The starting design was a 64-residue minibinder that laid its third helix across a helix of phosphinothricin acetyltransferase from Streptomyces and ran the following loop alongside a strand near the target's N terminus. All structures and binding effects described here were predicted by computation, and none was measured.

Target sequence: MHEIYETAVELVPAITDDLPGIVAIQNHTAATSHARFATRPHRMEERRDWFAQFAETGPYRMLVARRGNQVLGYACSQCYRDQDAFRETVEVSIGLGEDSRGQGLGTALYRALFGLLADEPVHVALAGIALPNDVSVALHRKFGFAEIGTFNEYAVKNGQYLSSLWMQRLQSTPFPGPDRSCLLP

Starting binder sequence: MNVRKQLEYLYKKGKITEEEAEEFYEYYLEIKKKTKDPEEIYRPMLQRLMAKGLPLPVNFEDLD

Folding the sequences together gives this model.
């Protein structure tokens, strides 16, 4: 019975057994706030398909924060669009369990996520932040995201129009980037 | 980040051997010779742990 007092919060690449905890956070956030636009609980089959994009290498990563077997939060970099032109663009997102907020865990998760991505072929990270959410905006600014613009009232949930601020982080170019627009016919 | 305490935690939890803990710590010392930037120390340590499937323990004092 002493394991609880010795178990730290651990940041780790997510495994399939973490998925129910990740989905529980997503569904709770959707049910209790406007921070996720889902209007119904996610189906586990769909989330398994979604989870399959993440790997231990490459631009698509999923990290969890755990204490023991309890998922406290997650952060991921996911495919922005399934078109070759966007292969160096990721969309990032982060979710924290209700009892895990206000303790710097979001900073820890993003520091680890961007630390893993630093040597991967990622040129742009995008984040869409449902408004209002000053905490998330501040977190993204802390990690070098700049505000690009707001999609006003573009989503509908529970009879209410919702907006998102889109933010962007350009990584320094760890690979030679194209600057040859003059090569187009 | 207190690298020695983090490696000690992994050793006590049976996640790494004493030899592996020494190897990680020597790697940390080599990185420190090259940079004083905390992110340039943190990033390669993180990457090496995660490449071996090992967690990064987070001290509650570091979550602020």
């Amino acid at each position: 019975m002493h394991e609880i007092y010795e178990t730290a919060v651990e940041l780790v690449p997510a495994i399939t057994d973490d998925l129910p905890g990740i989905v529980a956070i997503q569904n709770h956030t959707a049910a209790t706030s406007h921070a996720r636009f889902a209007t119904r609980p996610h189906r586990m089959e769909e989330r398994r398909d979604w989870f399959a994009q993440f790997a231990e290498t490459g631009p698509y990563r999923m990290l969890v924060a755990r204490r023991g077997n309890q998922v406290l939060g997650y952060a991921c970099s996911q495919c922005y669009r399934d078109q070759d032109a966007f292969r160096e663009t990721v969309e990032v997102s982060i979710g924290l369990g209700e009892d895990s907020r206000g303790q710097g865990l979001g900073t820890a998760l993003y520091r680890a996520l961007f630390g893993l991505l630093a040597d991967e072929p990622v040129h742009v990270a995008l984040a869409g932040i449902a408004l209002p959410n000053d905490v998330s905006v501040a977190l993204h600014r802390k990690f070098g995201f700049a505000e690009i613009g707001t999609f006003n009232e573009y989503a509908v949930k529970n009879g209410q129009y919702l907006s998102s601020l889109w933010m962007q982080r350009l990584q320094s170019t760890p690979f030679p980037g194209p600057d040859r627009s003059c090569l187009l016919p | 980040m207190n690298v020695r305490k983090q490696l000690e935690y992994l050793y006590k939890k049976g996640k790494i051997t004493e030899e592996e803990a020494e190897e990680f710590y020597e790697y940390y010392l080599e990185i420190k010779k090259k940079t004083k930037d905390p992110e340039e120390i943190y990033r390669p340590m993180l990457q090496r742990l995660m490449a071996k499937g090992l967690p990064l323990p987070v001290n509650f004092e570091d979550l602020d």

From the binder's third helix, Tyr42, Arg43 and Leu46 rested on the target between Arg111 and Ala118. Binder Glu39 formed a salt bridge with target Arg111, Gln47 hydrogen-bonded to the backbone of target Gly115, and Met50 lay against target Leu11, Val12, Pro13 and Leu116. In the binder's loop, Pro55 sat on target Glu10 and Val12, while Leu56 and Val58 made main-chain hydrogen bonds with target Leu11 and Val9, respectively. From the first helix, binder Tyr9 reached target Ala8 and Glu10.

Trial 1 combined Tyr42→Phe and Val58→Met, and the predicted outcome for engagement of the target was an improvement. Phe42 stayed on target Arg111 but gave up the tyrosine's packing and hydrogen bond at Ala112. Met58 kept the valine's contacts with target Val9 and Leu11 and extended to Leu105 and Ala108, and binder Lys12 came against target Tyr5. The wider nonpolar contact or the removal of a hydroxyl could have helped, but the trial did not separate them. Both edits were carried forward.

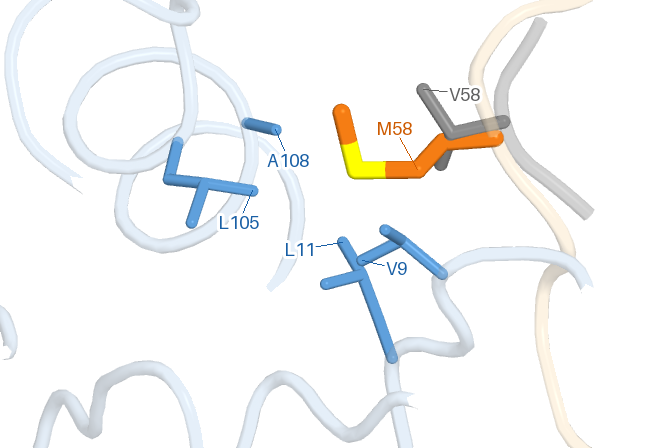
Val58→Met, with the old side chain in gray, the new one in orange, and target Val9, Leu11, Leu105 and Ala108 in blue. Each close-up shows one of several predicted models, with close polar atoms joined by dashes; the discussion ignores those that don't recur across predictions.

Trial 2 introduced Glu8→Asp, Tyr9→Phe and Arg48→Tyr, which together were predicted to impair binding severely. Binder Glu8 had hydrogen-bonded to target Tyr5 and binder Tyr9 to target Glu10, whereas Arg48 had no lasting partner. The variant could not be placed reliably. Shortening the acid and deleting the hydroxyl may have removed both polar anchors of the first helix.

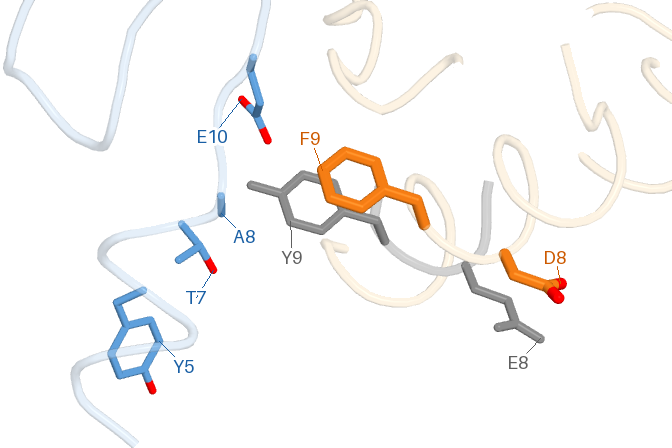
Tyr9→Phe and Glu8→Asp beside target Tyr5, Thr7, Ala8 and Glu10.

In trial 3, the binder with Phe42→Gln and Leu56→Lys was a far weaker predicted hit than the best design so far. Phe42 had leaned on target Arg111 and Leu56 on target Leu11, and no trustworthy arrangement emerged for their replacements. Polar groups are costly to bury, so either edit might have been responsible.

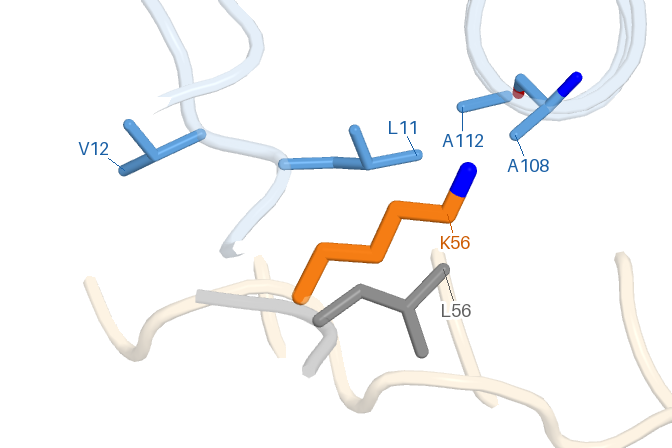
Leu56→Lys, with the variant laid onto the earlier design's pose, near target Leu11, Val12, Ala108 and Ala112.

Following Pro57→Ile in trial 4, the target was expected to be bound better than by the best design so far. The proline had only grazed target Ala8, Val9 and Glu10, while the isoleucine settled against Glu10. Binder Met58 exchanged target Leu11 for Gly104, and binder Lys12 came off target Tyr5. A β-branched residue favors an extended backbone, which plausibly suited a position between two main-chain hydrogen bonds. Ile57 was kept.

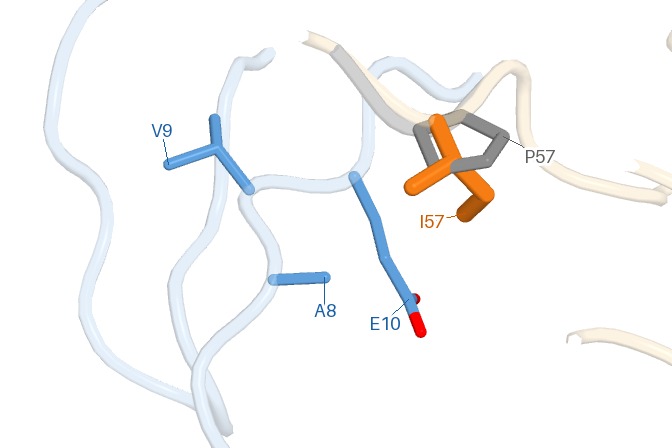
Pro57→Ile alongside target Ala8, Val9 and Glu10.

After Pro55→Ile in trial 5, the modelled complex was much less stable. Pro55 had fitted against target Glu10 and Val12, and with isoleucine the binder had no well-defined position. Nonpolar character was evidently not enough, and the proline ring may have been setting the loop's path toward the target strand.

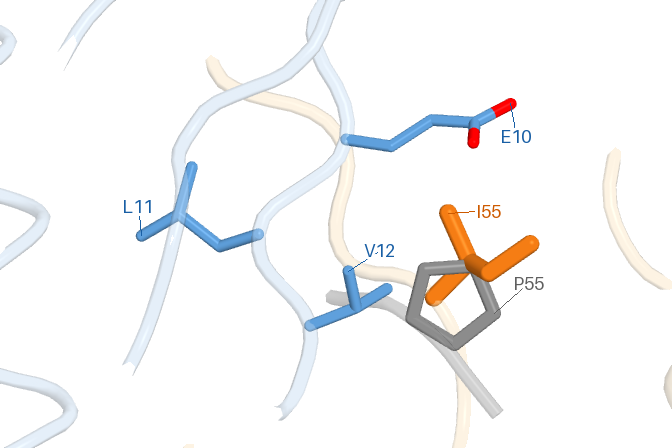
Pro55→Ile with target Glu10, Leu11 and Val12.

For Met50→Phe in trial 6, the computed outcome was essentially no change in engagement. The ring kept the methionine's contacts with target Leu11, Pro13 and Leu116 and traded Leu63 for Val12. Binder Phe42 gained target Ala112, while Gln47 lost target Leu116 and Pro55 lost target Val12. This hydrophobic patch seemed to accept either large nonpolar side chain, and Met50 stayed.

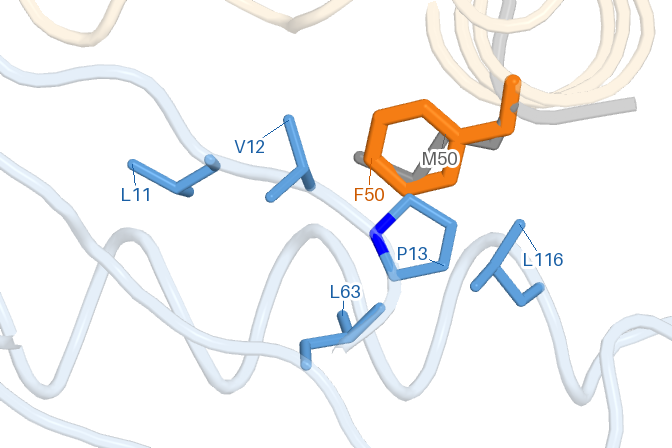
Met50→Phe among target Leu11, Val12, Pro13, Leu63 and Leu116.

Trial 7 paired Phe42→Tyr with Leu46→Phe, and by the prediction this greatly impaired binding. Tyr42 touched target Ala112 as well as Arg111. Phe46 retained the leucine's contacts with target Ala112 and Leu116 but left Gly115 for Leu11. Binder Met58 also gained target Leu11, but Arg43, Gln47 and Met50 lost their packing against target Ala118, Leu116 and Leu11, respectively. Those losses suggested that the added bulk disturbed the seating of the helix.

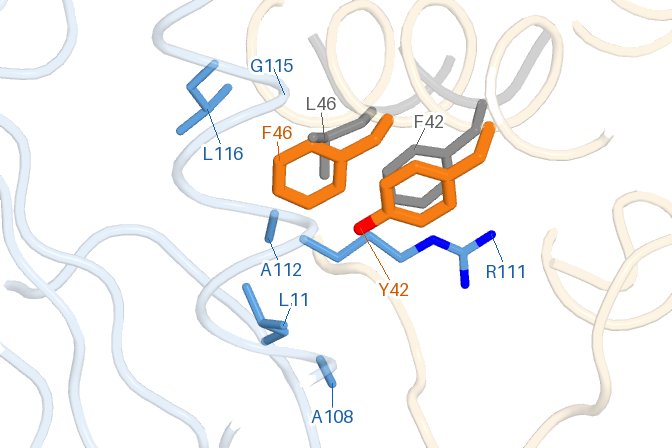
Leu46→Phe and Phe42→Tyr facing target Leu11, Arg111, Ala112, Gly115 and Leu116.

In trial 8, the binder with Pro55→Asn was a much weaker computed hit than the best design so far. No dependable model of the complex remained once the proline on target Glu10 and Val12 was gone. Asparagine often suits turns, yet it fared like isoleucine, which pointed again to the ring itself.

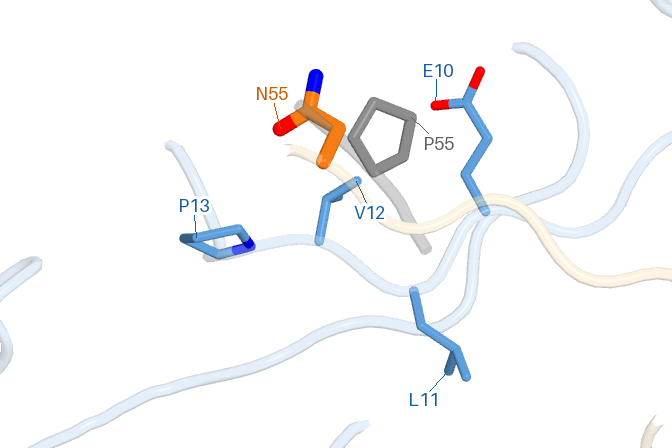
Pro55→Asn near target Glu10, Leu11, Val12 and Pro13.

Following Phe42→Tyr and Leu46→Ile in trial 9, the target was predicted to be bound far worse than by the best design so far. Tyr42 stayed on target Arg111, and Ile46 kept target Ala112 and Leu116 while losing Gly115. So small a change in contacts did not explain so large a loss. Because this trial and trial 7 shared Tyr42, neither isolated position 46.

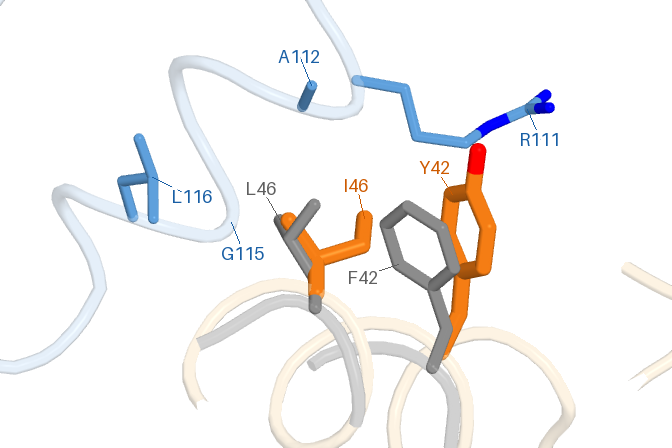
Leu46→Ile and Phe42→Tyr opposite target Arg111, Ala112, Gly115 and Leu116.

With Met58→Ala in trial 10, the modelled complex was about equally stable. Alanine preserved the main-chain hydrogen bond and packing with target Val9 but no longer reached Gly104, Leu105 or Ala108. The methionine's long reach therefore appeared dispensable, a caution against crediting it for trial 1. Met58 remained in place.

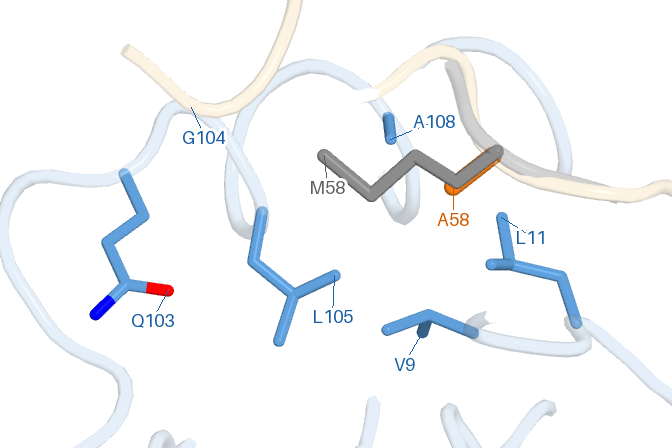
Met58→Ala with target Val9, Leu11, Gly104, Leu105 and Ala108.

Trial 11 brought Lys12→Glu, Lys15→Tyr and Leu56→Val, and the predicted outcome for engagement was an improvement. Lys15 had only brushed target Glu10, whereas Tyr15 both lay against it and hydrogen-bonded to it. Val56 held the main-chain bond to target Leu11 without the leucine's side-chain packing, and position 12 swapped a glancing contact with target Tyr5 for one with His2. The new tyrosine contact was an attractive explanation, although valine's preference for strands or the altered charge could also have contributed. All three edits were carried forward.

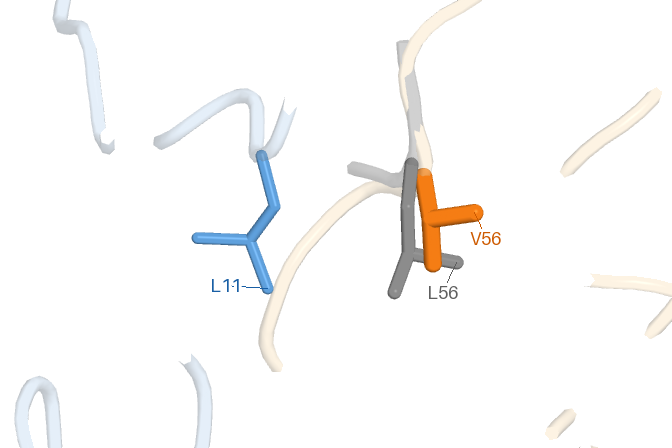
Leu56→Val next to target Leu11.

Trial 12 made Gln47→Arg, Met58→Ala and Glu61→Ala, a set expected to impair binding. Gln47 had hydrogen-bonded to target Asp119 and the backbone of Gly115 while resting on Leu116. Arg47 engaged only target Asp119, through packing and a salt bridge. Ala58 kept target Val9 and gained Leu11 but lost Gly104, Leu105 and Ala108, and Ala61 skimmed target Arg111 where the glutamate had made no regular contact. Since Ala58 alone had been neutral in an earlier background, suspicion fell on the lost glutamine contacts, without proof.

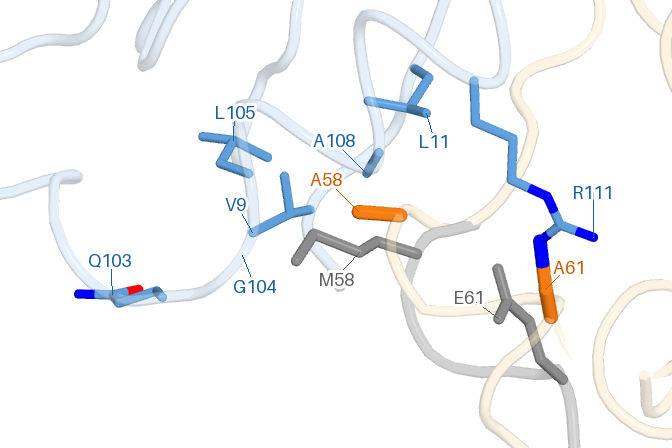
Met58→Ala and Glu61→Ala near target Val9, Leu11, Leu105, Ala108 and Arg111.

In trial 13, the binder with Ile57→Val was predicted to be a hit comparable to the best design so far. Valine lost the isoleucine's contact with target Glu10 and only just reached Ala8 and Val9. The gain in trial 4 thus probably owed more to replacing proline with a strand-favoring residue than to that contact. Ile57 was retained.

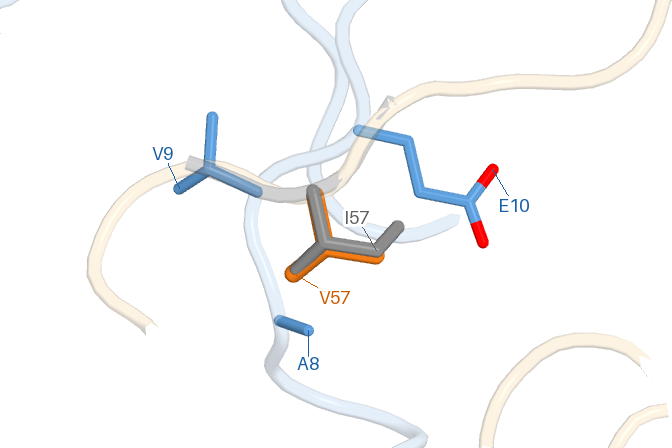
Ile57→Val beside target Ala8, Val9 and Glu10.

Following Phe42→Leu in trial 14, the target was expected to be bound worse than by the best design so far. By this stage Phe42 covered both target Arg111 and Ala112, and leucine reached only Arg111. A broad, flat ring presumably filled this stretch of the target helix better than a smaller aliphatic group.

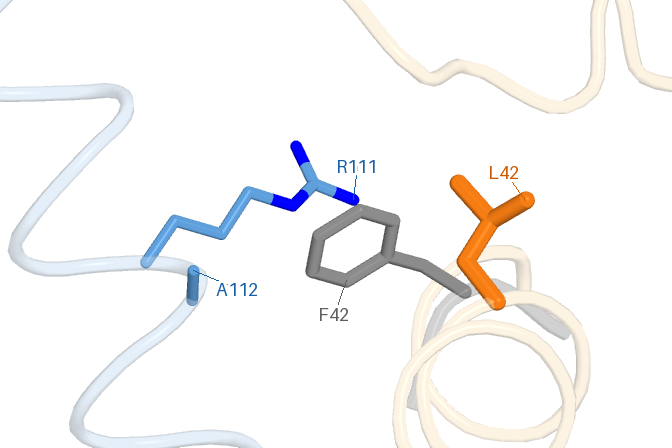
Phe42→Leu with target Arg111 and Ala112.

After Glu39→Tyr, Gly53→Tyr and Pro55→Ile in trial 15, the computed complex was far less stable. The edits removed the acid paired with target Arg111, enlarged a glycine lying close to target Val12, and took the proline off target Glu10 and Val12. The variant's placement was too uncertain to read new contacts. Ile55 had been very damaging alone, so little could be learned about the other two edits.

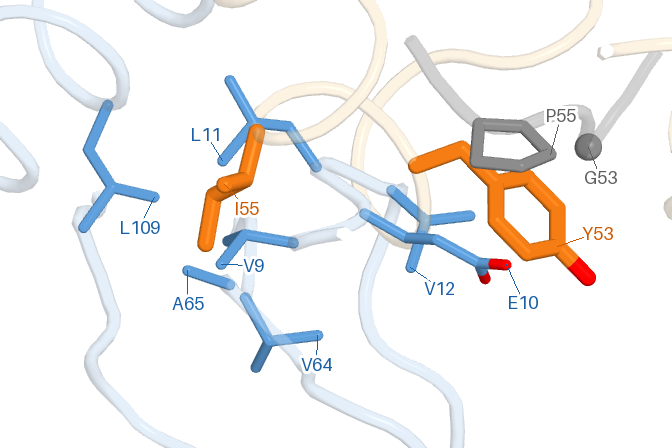
Pro55→Ile and Gly53→Tyr, with the variant superposed on the earlier design's pose, near target Val9, Glu10, Leu11 and Val12.

For Met58→Leu in trial 16, the predicted outcome was a loss of engagement. Leucine kept the main-chain bond to target Val9 and the contacts with Val9 and Ala108, but exchanged Gly104 and Leu105 for Leu11, and the binder shifted on the target. As alanine had been tolerated, an awkward fit of the branched side chain was a likelier cause than the missing contacts.

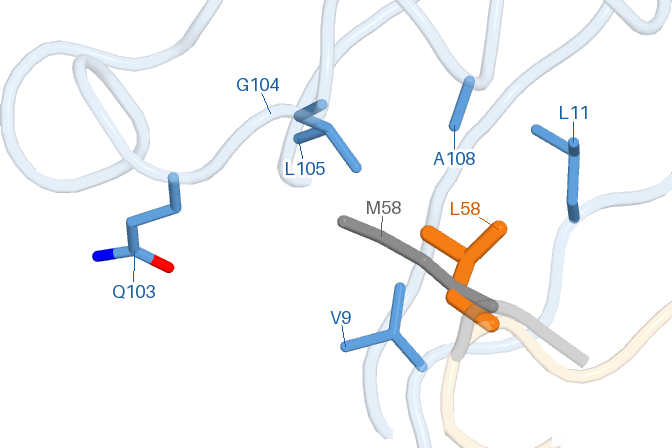
Met58→Leu among target Val9, Leu11, Gly104, Leu105 and Ala108.

Trial 17 combined Phe42→Tyr, Val56→Lys and Met58→Ile, which were predicted to impair binding heavily. They altered the ring on target Arg111 and Ala112 and both residues whose backbones paired with target Leu11 and Val9. No convincing binding mode was found. A charge at 56, a branch at 58 and a hydroxyl at 42 had each appeared in earlier losses, and any might have contributed here.

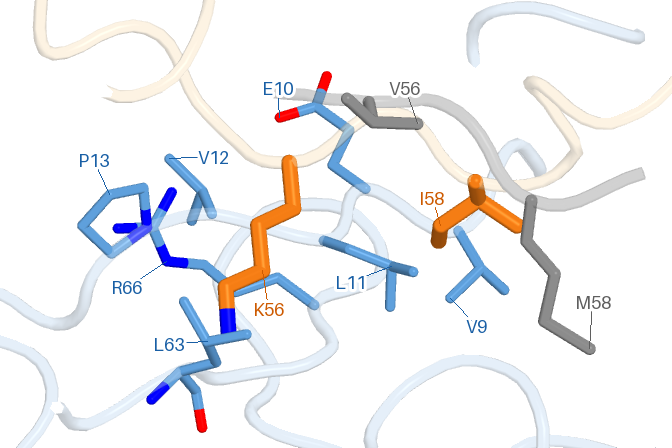
Met58→Ile and Val56→Lys, with the variant laid onto the earlier design's pose, beside target Val9, Glu10, Leu11, Val12 and Pro13.

In trial 18, the binder with Gly53→Ile and Met58→Leu was a far weaker predicted hit than the best design so far. Gly53 had lain at the fringe of target Val12, and Met58 had spanned target Val9, Gly104, Leu105 and Ala108. The variant could not be positioned with any certainty. The loss exceeded that from Leu58 alone, suggesting that the loop needed glycine's small size or backbone freedom at 53.

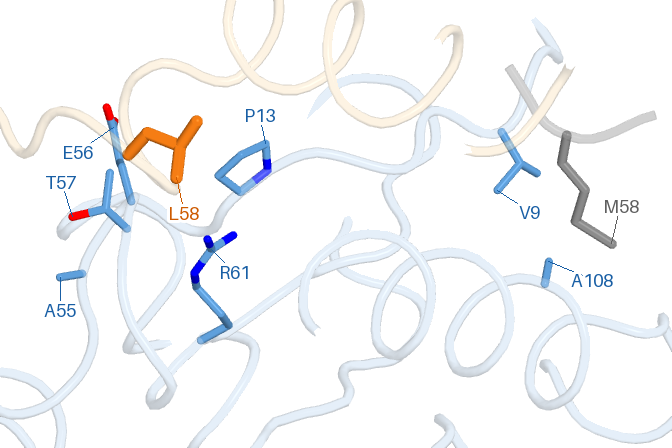
Met58→Leu, with the variant superposed on the earlier design's pose, shown with target residues including Val9, Pro13, Arg61 and Ala108.

The best design overall came from trial 11 and carried Lys12→Glu, Lys15→Tyr, Tyr42→Phe, Leu56→Val, Pro57→Ile and Val58→Met. It was predicted to bind far better than the starting design, and its interface was modelled with confidence.

Final binder sequence: MNVRKQLEYLYEKGYITEEEAEEFYEYYLEIKKKTKDPEEIFRPMLQRLMAKGLPVIMNFEDLD

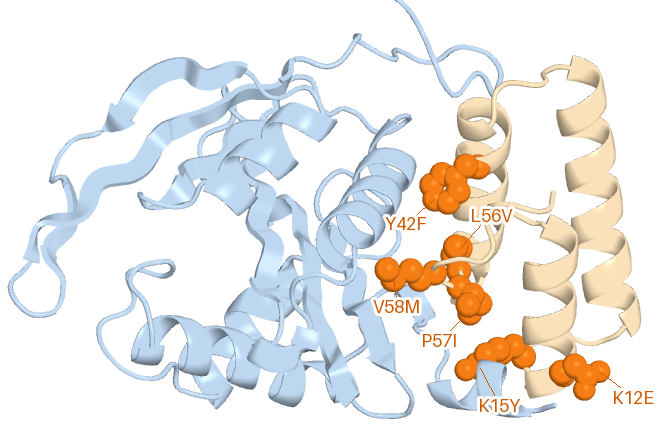
The whole final complex, with the target in pale blue, the binder in pale orange, and side chains that differ from the start as orange spheres.

Against this target, the predictions favored a binder loop that paired its backbone at 56 and 58 with target Leu11 and Val9. That loop did best with glycine at 53, proline at 55, a nonpolar residue such as valine at 56, isoleucine or valine at 57, and unbranched methionine or alanine at 58. On the binder's third helix, they favored phenylalanine at 42 over target Arg111 and Ala112, leucine at 46, and methionine or phenylalanine at 50. Polar contacts bordered this core in the best design: binder Glu39 with target Arg111, binder Gln47 with target Gly115 and Asp119, and binder Tyr9 and Tyr15 with target Glu10.

The predictions argued most clearly against replacing binder Pro55, leaving proline at 57, or putting leucine at 42 or 58. Lysine at 56, bulk at 53, tyrosine or glutamine at 42, and changes to binder Glu8, Tyr9, Leu46 or Gln47 were also disfavored, though they were only tested alongside other edits.